Any binder for this site had to cope with a chemically mixed surface, made mostly of helices, where charged and polar side chains lay among small hydrophobic patches. The problem was to cover the nonpolar parts without leaving the neighbouring polar groups short of partners. The target was a MarR-type helix-turn-helix domain protein from an unclassified Williamsia, and the binder was a 93-residue minibinder that met it mainly through three strands.

Target sequence: MMMTQAYGDGESTPDLTSFGLLVKDIHHLSVRRADPLVTRIGLTFAQFNLLKAISRQPGITGADLAVVTLATPQAVAQLSARIEETGYIRREQLKGRSIGHYVTDSGSKVLAEGHELMWSVHQKTLSVLTEQEKVELVSMLGRLRAKLIEDLE

Starting binder sequence: GVIIIRGFLNEEKDGEKLLLIELFIYYKNEKGENASLEVIIDNNGVYFLFKPKDEEAKKIARILKERFEELKKVKSEEELDKLLEEIKKEIES

Co-folded model of the target and the binder:
Amino acid sequence: MMMTQAYGDGESTPDLTSFGLLVKDIHHLSVRRADPLVTRIGLTFAQFNLLKAISRQPGITGADLAVVTLATPQAVAQLSARIEETGYIRREQLKGRSIGHYVTDSGSKVLAEGHELMWSVHQKTLSVLTEQEKVELVSMLGRLRAKLIEDLE
Amino acid sequence: GVIIIRGFLNEEKDGEKLLLIELFIYYKNEKGENASLEVIIDNNGVYFLFKPKDEEAKKIARILKERFEELKKVKSEEELDKLLEEIKKEIES
Repeated sequence: MMMTQAYGDGESTPDLTSFGLLVKDIHHLSVRRADPLVTRIGLTFAQFNLLKAISRQPGITGADLAVVTLATPQAVAQLSARIEETGYIRREQLKGRSIGHYVTDSGSKVLAEGHELMWSVHQKTLSVLTEQEKVELVSMLGRLRAKLIEDLE
Repeated sequence: GVIIIRGFLNEEKDGEKLLLIELFIYYKNEKGENASLEVIIDNNGVYFLFKPKDEEAKKIARILKERFEELKKVKSEEELDKLLEEIKKEIES
């Protein structure tokens, strides 16, 4: 009952509302741990996340970036402009009013460095779990992600 | 060049093998654009977190699937790294 003591009051019943809070807190705390490490390679976590999304789909528009990163179009525009200033992406006017985003060679290198750092962060965060529990957790999270993506269709 | 960043979890307990390999693959696609793939490999198969869309990504996916039985049998980080180097050369050829 270690989780019950972490939440305070003595009358604690497991329920599904704790799922949302736990996911939010784990994400927020993981970002907080990762951000100073990514800063050493010249990026914020938000910039790193945007750079990853562009590398997955070269030429992606700002509108599609907003969708896949779950960010506002305004946030994407601001982050993109800052990352372009560092030389890690370039932006190109596409047909119509769309702007395509592309990772530069230096951006690809810094992205690979950032992923190596993120692996170390995840290993530390997950160290409270056995190897079996880590594998089971990733499997369960993958199934949850697949369900949520399916529901958006 | 191709850059592969990997994470590796491998545990054998009571005759049961637990495998998790995560690959982040950075490459240039057929248009010369910098792109990436994110791959999970477990005991059951090769899974792409985002669908391979360009022709180079589809080639990489095919190579990984063809090599799945070798990847599944890897027992150490050293064996994995040797196999990934072979895969990298195959992708680049």

All structures and outcomes described here were computed, and none was measured. Each candidate was made from, and compared with, the best design up to that point, called the baseline.

## Candidate 1: L18I

L18I, in the binder's second strand, was predicted to be tolerated. Leu18 had rested against the target's Gln132, and isoleucine kept that contact while also reaching Val135. Moving the branch point of an aliphatic side chain made no evident difference overall, and the baseline kept leucine.

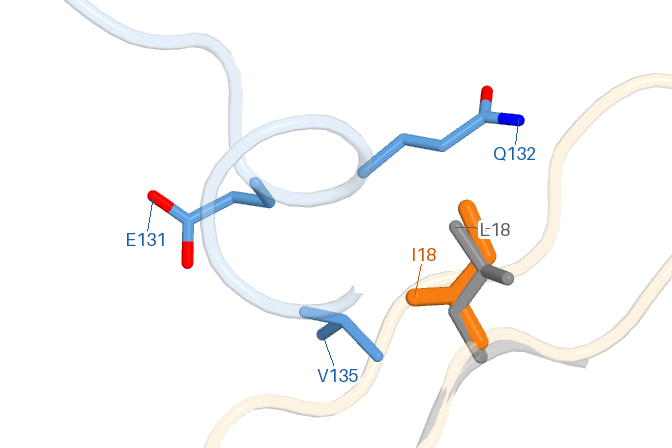
L18I beside target Glu131, Gln132 and Val135, with the old side chain in gray, the new one in orange and target residues in blue. Dashes in these pictures mark polar contacts in a single prediction; the discussion ignores those that don't recur across predictions.

## Candidate 2: I5G

Removing a first-strand side chain with I5G was also predicted to be tolerated. Ile5 had lain against target Ala112 and Glu116, whereas glycine only grazed Glu116. Elsewhere, binder Glu22 gained contact with target Trp119, binder Leu20 lost Val138, and binder Asn34 lost its hydrogen bond to the Thr104 backbone. Isoleucine apparently contributed little that could not be made up, but the baseline stayed as it was.

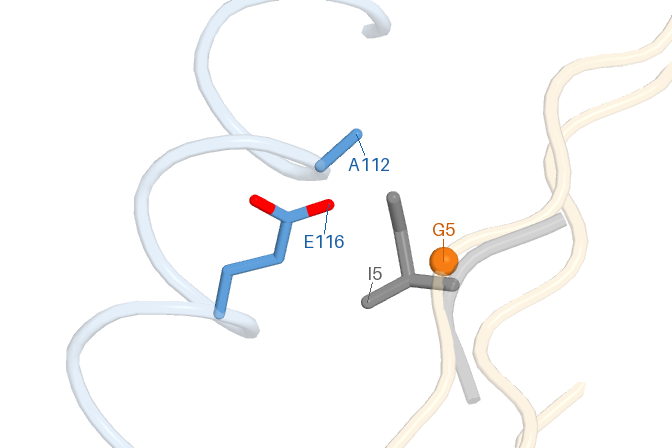
I5G, shown with target Ala112 and Glu116.

## Candidate 3: E11V

E11V was predicted to stabilize the complex. Glu11, in the first strand, had sat against the target's Glu131, placing like charges together. Valine kept that contact and added Gln132, while the binder's loop residue Leu49 settled against target Arg145. The likely benefit was relief of repulsion, helped by a β-branched residue well suited to a strand. This candidate became the baseline.

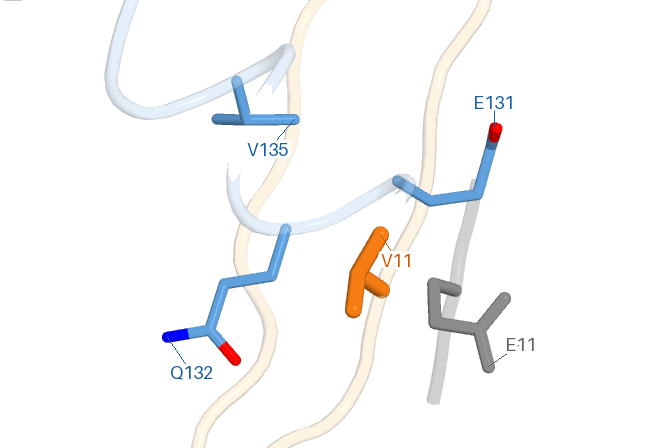
E11V near target Glu131, Gln132 and Val135.

## Candidate 4: E33Q

The third-strand mutation E33Q left predicted binding about the same. Glutamine leaned on target Pro58 and Tyr102 just as glutamate had, suggesting that this contact did not depend on the negative charge. The baseline retained Glu33.

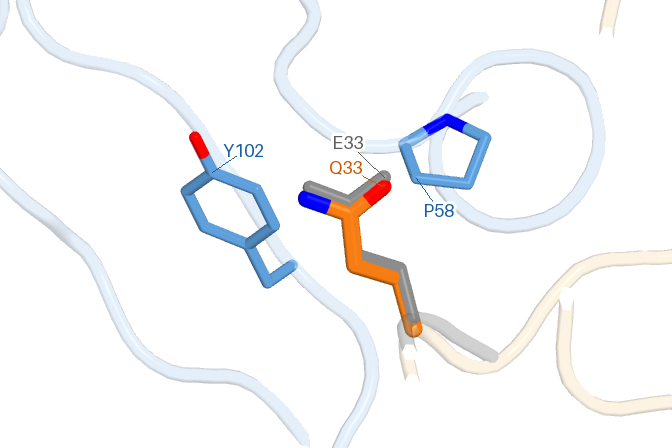
E33Q alongside target Pro58 and Tyr102.

## Candidate 5: G7Y

G7Y was predicted to be tolerated, with no net gain. Gly7, in the first strand, had hardly reached the target's Trp119, and tyrosine made proper contact with it. Two aromatic side chains can associate favorably, but this pairing brought no visible advantage, and the mutation was not carried forward.

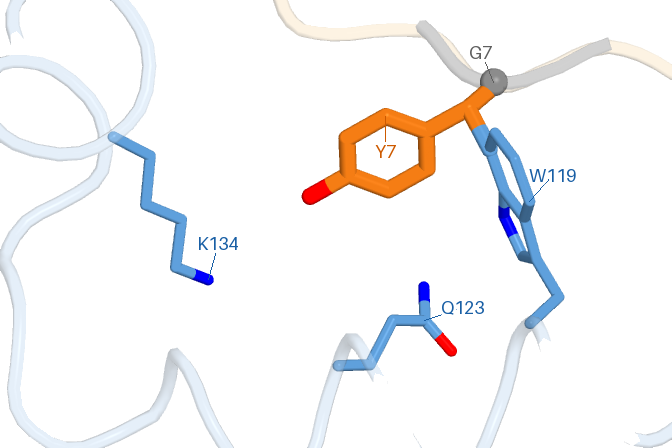
G7Y with target Trp119, Gln123 and Lys134.

## Candidate 6: L9Y

A tyrosine farther along that strand, L9Y, was predicted to be damaging. Leu9 had fitted against both Lys134 and Val135 of the target, but Tyr9 held on to Val135 alone. Leucine probably matched the aliphatic stem of the lysine better than a flat, rigid ring could. It remained in the baseline.

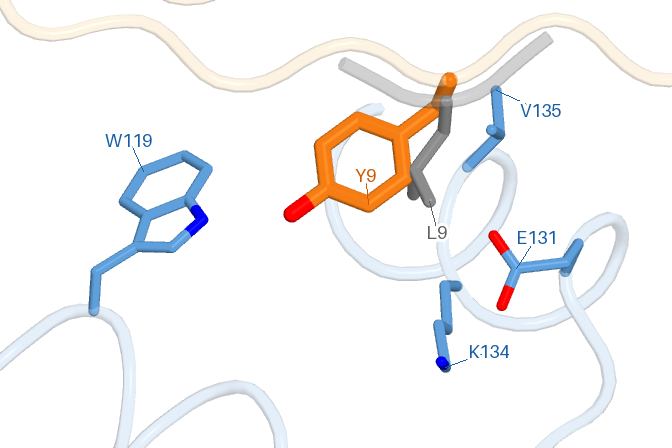
L9Y among target Trp119, Glu131, Lys134 and Val135.

## Candidate 7: I5L

I5L was predicted to be advantageous. Leucine preserved the contacts of Ile5 with target Ala112 and Glu116 and extended them to His115. Since glycine had been tolerated here, bulk alone seemed an unlikely explanation. More plausibly, branching one carbon farther from the backbone let leucine fit a stretch of helix that isoleucine had used poorly. The new baseline carried E11V/I5L.

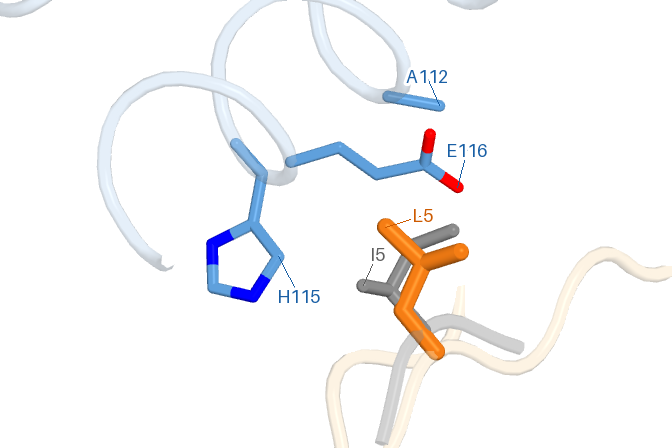
I5L facing target Ala112, His115 and Glu116.

## Candidate 8: Y26L

Y26L, in the second strand, was predicted to stabilize the complex by a large margin. Both side chains touched target Leu111 and Ala112. Tyr26 had hydrogen-bonded to His115 in the starting design, but that bond was already absent from the baseline.

The differences appeared at other binder residues: Phe24 gained contact with target Lys52 and Leu111, and Glu38 formed a salt bridge with Lys52. One reasonable inference is that the smaller leucine covered the same hydrophobic patch while letting the strands seat more closely. Y26L joined the baseline.

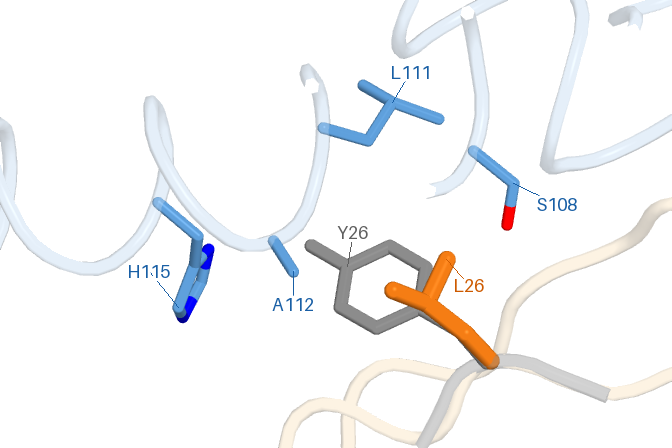
Y26L with target Ser108, Leu111, Ala112 and His115.

## Candidate 9: K28Y

With K28Y, the complex was predicted to be destabilized. Lys28, in the second strand, had formed a salt bridge with the target's Asp105, and tyrosine replaced this with a hydrogen bond. A neutral hydroxyl was probably a poorer partner for the carboxylate than a flexible, positively charged side chain. The baseline kept lysine.

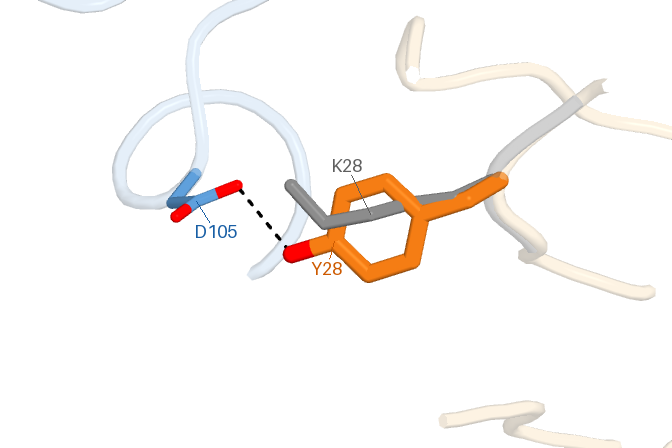
K28Y opposite target Asp105.

## Candidate 10: L18W

L18W was predicted to be tolerated. In this baseline Leu18 only skimmed target Gln132, Val135 and Glu136, whereas tryptophan lay against all of them and hydrogen-bonded to Glu136. However, binder Val11 and Lys13 both lost contact with Gln132. The indole seemed to gain its contacts at its neighbours' expense, and it was not adopted.

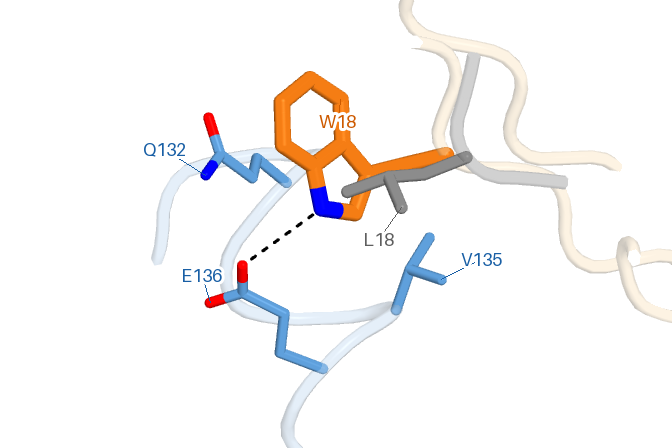
L18W next to target Gln132, Val135 and Glu136.

## Candidate 11: S36P

S36P was predicted to be severely damaging. Ser36, in the third strand, had nestled against the target's Ser55, making a backbone-to-backbone hydrogen bond as well as hydrogen bonding through a side chain. Proline touched Ser55 and Arg56 but kept none of that bonding, consistent with its lack of both an amide hydrogen and a hydroxyl. Binder Phe24 and Glu38 also lost their interactions with target Lys52, and binder Ala35 lost Pro58. The baseline was unchanged.

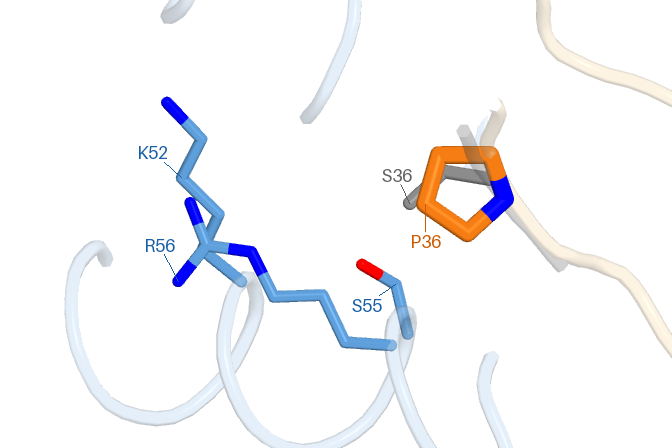
S36P by target Lys52, Ser55 and Arg56.

## Candidate 12: I40V

Shortening a third-strand side chain with I40V had no clear effect on predicted binding. Ile40 had only brushed target Val138, and valine made no lasting contact with the target. Binder Leu49 also ceased to rest against Arg145. Position 40 appeared peripheral, and isoleucine stayed.

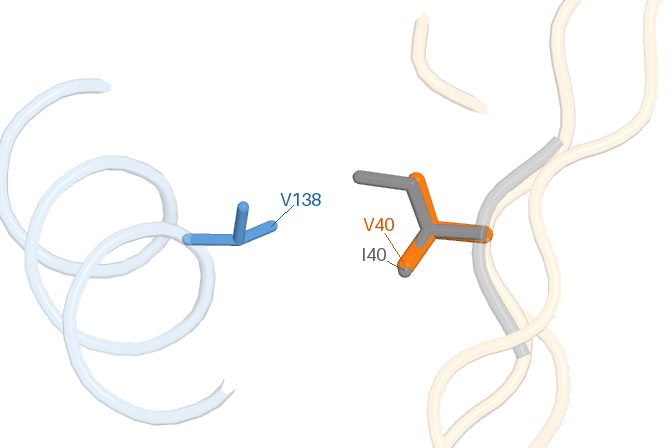
I40V near target Val138.

## Candidate 13: A35F

A35F was predicted to be tolerated despite its added bulk. Phenylalanine met target Pro58, as alanine had. Binder Lys53 picked up a contact with target Gln57, while Leu49 lost the side of Arg145. This third-strand position evidently had room for a ring but gained nothing from one, so the baseline retained alanine.

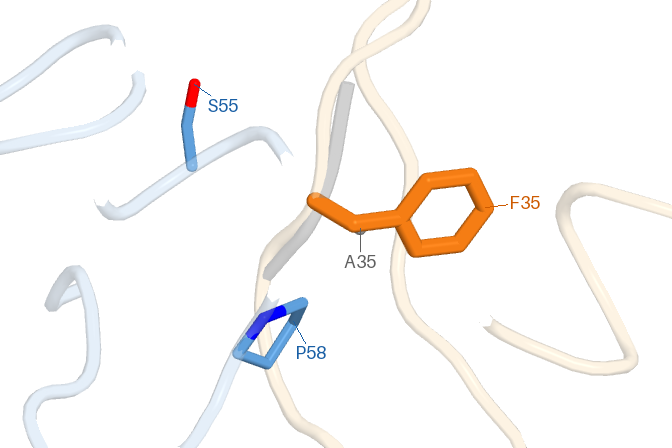
A35F with target Ser55 and Pro58.

## Candidate 14: E33D

The prediction for E33D was neutral. Aspartate maintained the contacts with target Pro58 and Tyr102 and added a salt bridge to Arg90. Exposed ion pairs often barely repay the cost of shedding water, which may explain the lack of benefit. Like E33Q, this mutation was left behind.

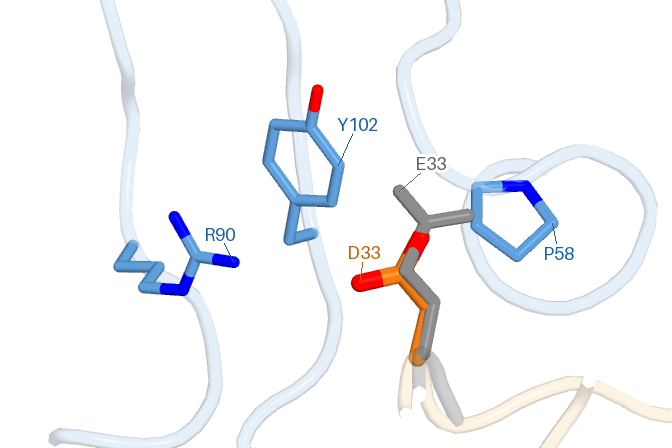
E33D among target Pro58, Arg90 and Tyr102.

## Candidate 15: S36F

S36F was predicted to destabilize the complex greatly. Phenylalanine spread across target Lys52, Ser55, Arg56 and Leu111, but the hydrogen bonding to Ser55 disappeared, and binder Phe24 lost Lys52. Unlike proline, phenylalanine had an amide hydrogen, so its bulk presumably held the backbones apart. Both substitutions pointed to a need for a small residue able to hydrogen-bond at close range. Ser36 was retained.

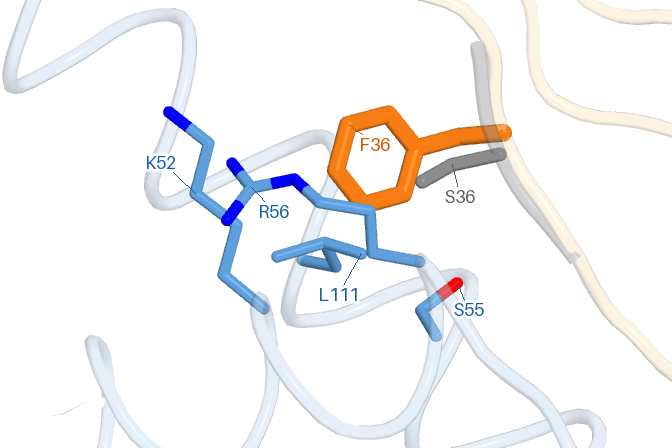
S36F surrounded by target Lys52, Ser55, Arg56 and Leu111.

## What the target asked of a binder

The best design carried I5L/E11V/Y26L. It was predicted to bind far better than the starting design, and its interface was modelled with confidence.

Final binder sequence: GVIILRGFLNVEKDGEKLLLIELFILYKNEKGENASLEVIIDNNGVYFLFKPKDEEAKKIARILKERFEELKKVKSEEELDKLLEEIKKEIES

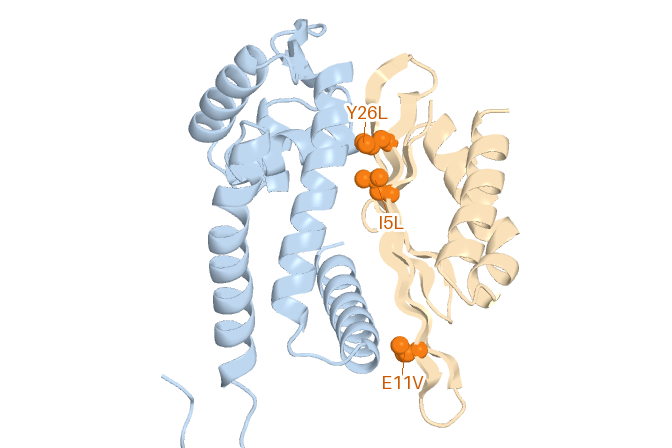
The whole final complex, with the target in pale blue, the binder in pale orange and side chains that differ from the start as orange spheres.

The predictions favored moderately sized aliphatic side chains against the target's helices. Binder Leu26 covered Leu111 and Ala112, Leu5 lay along Ala112, His115, Glu116 and Trp119, and Leu9 met Lys134 and Val135. Neutral Val11 suited the surface beside Glu131. Binder Phe24 and Leu20 extended this nonpolar face, although neither was varied.

The predictions also favored specific polar partners, above all the small Ser36 hydrogen-bonded to target Ser55, and the positive Lys28 opposite Asp105. Two unmutated binder residues accompanied them: Asn34, bonded to Asp105 and the backbone of Val103 and Thr104, and Glu38, paired with Lys52 and Arg56.

Binder positions 7, 18, 33, 35 and 40 accepted the substitutions tried without improving, so extra contacts alone were a poor guide. The choices to avoid, as predicted here, were proline or a bulky ring at position 36, tyrosine at 9, 26 or 28, and an acidic side chain facing the target's Glu131.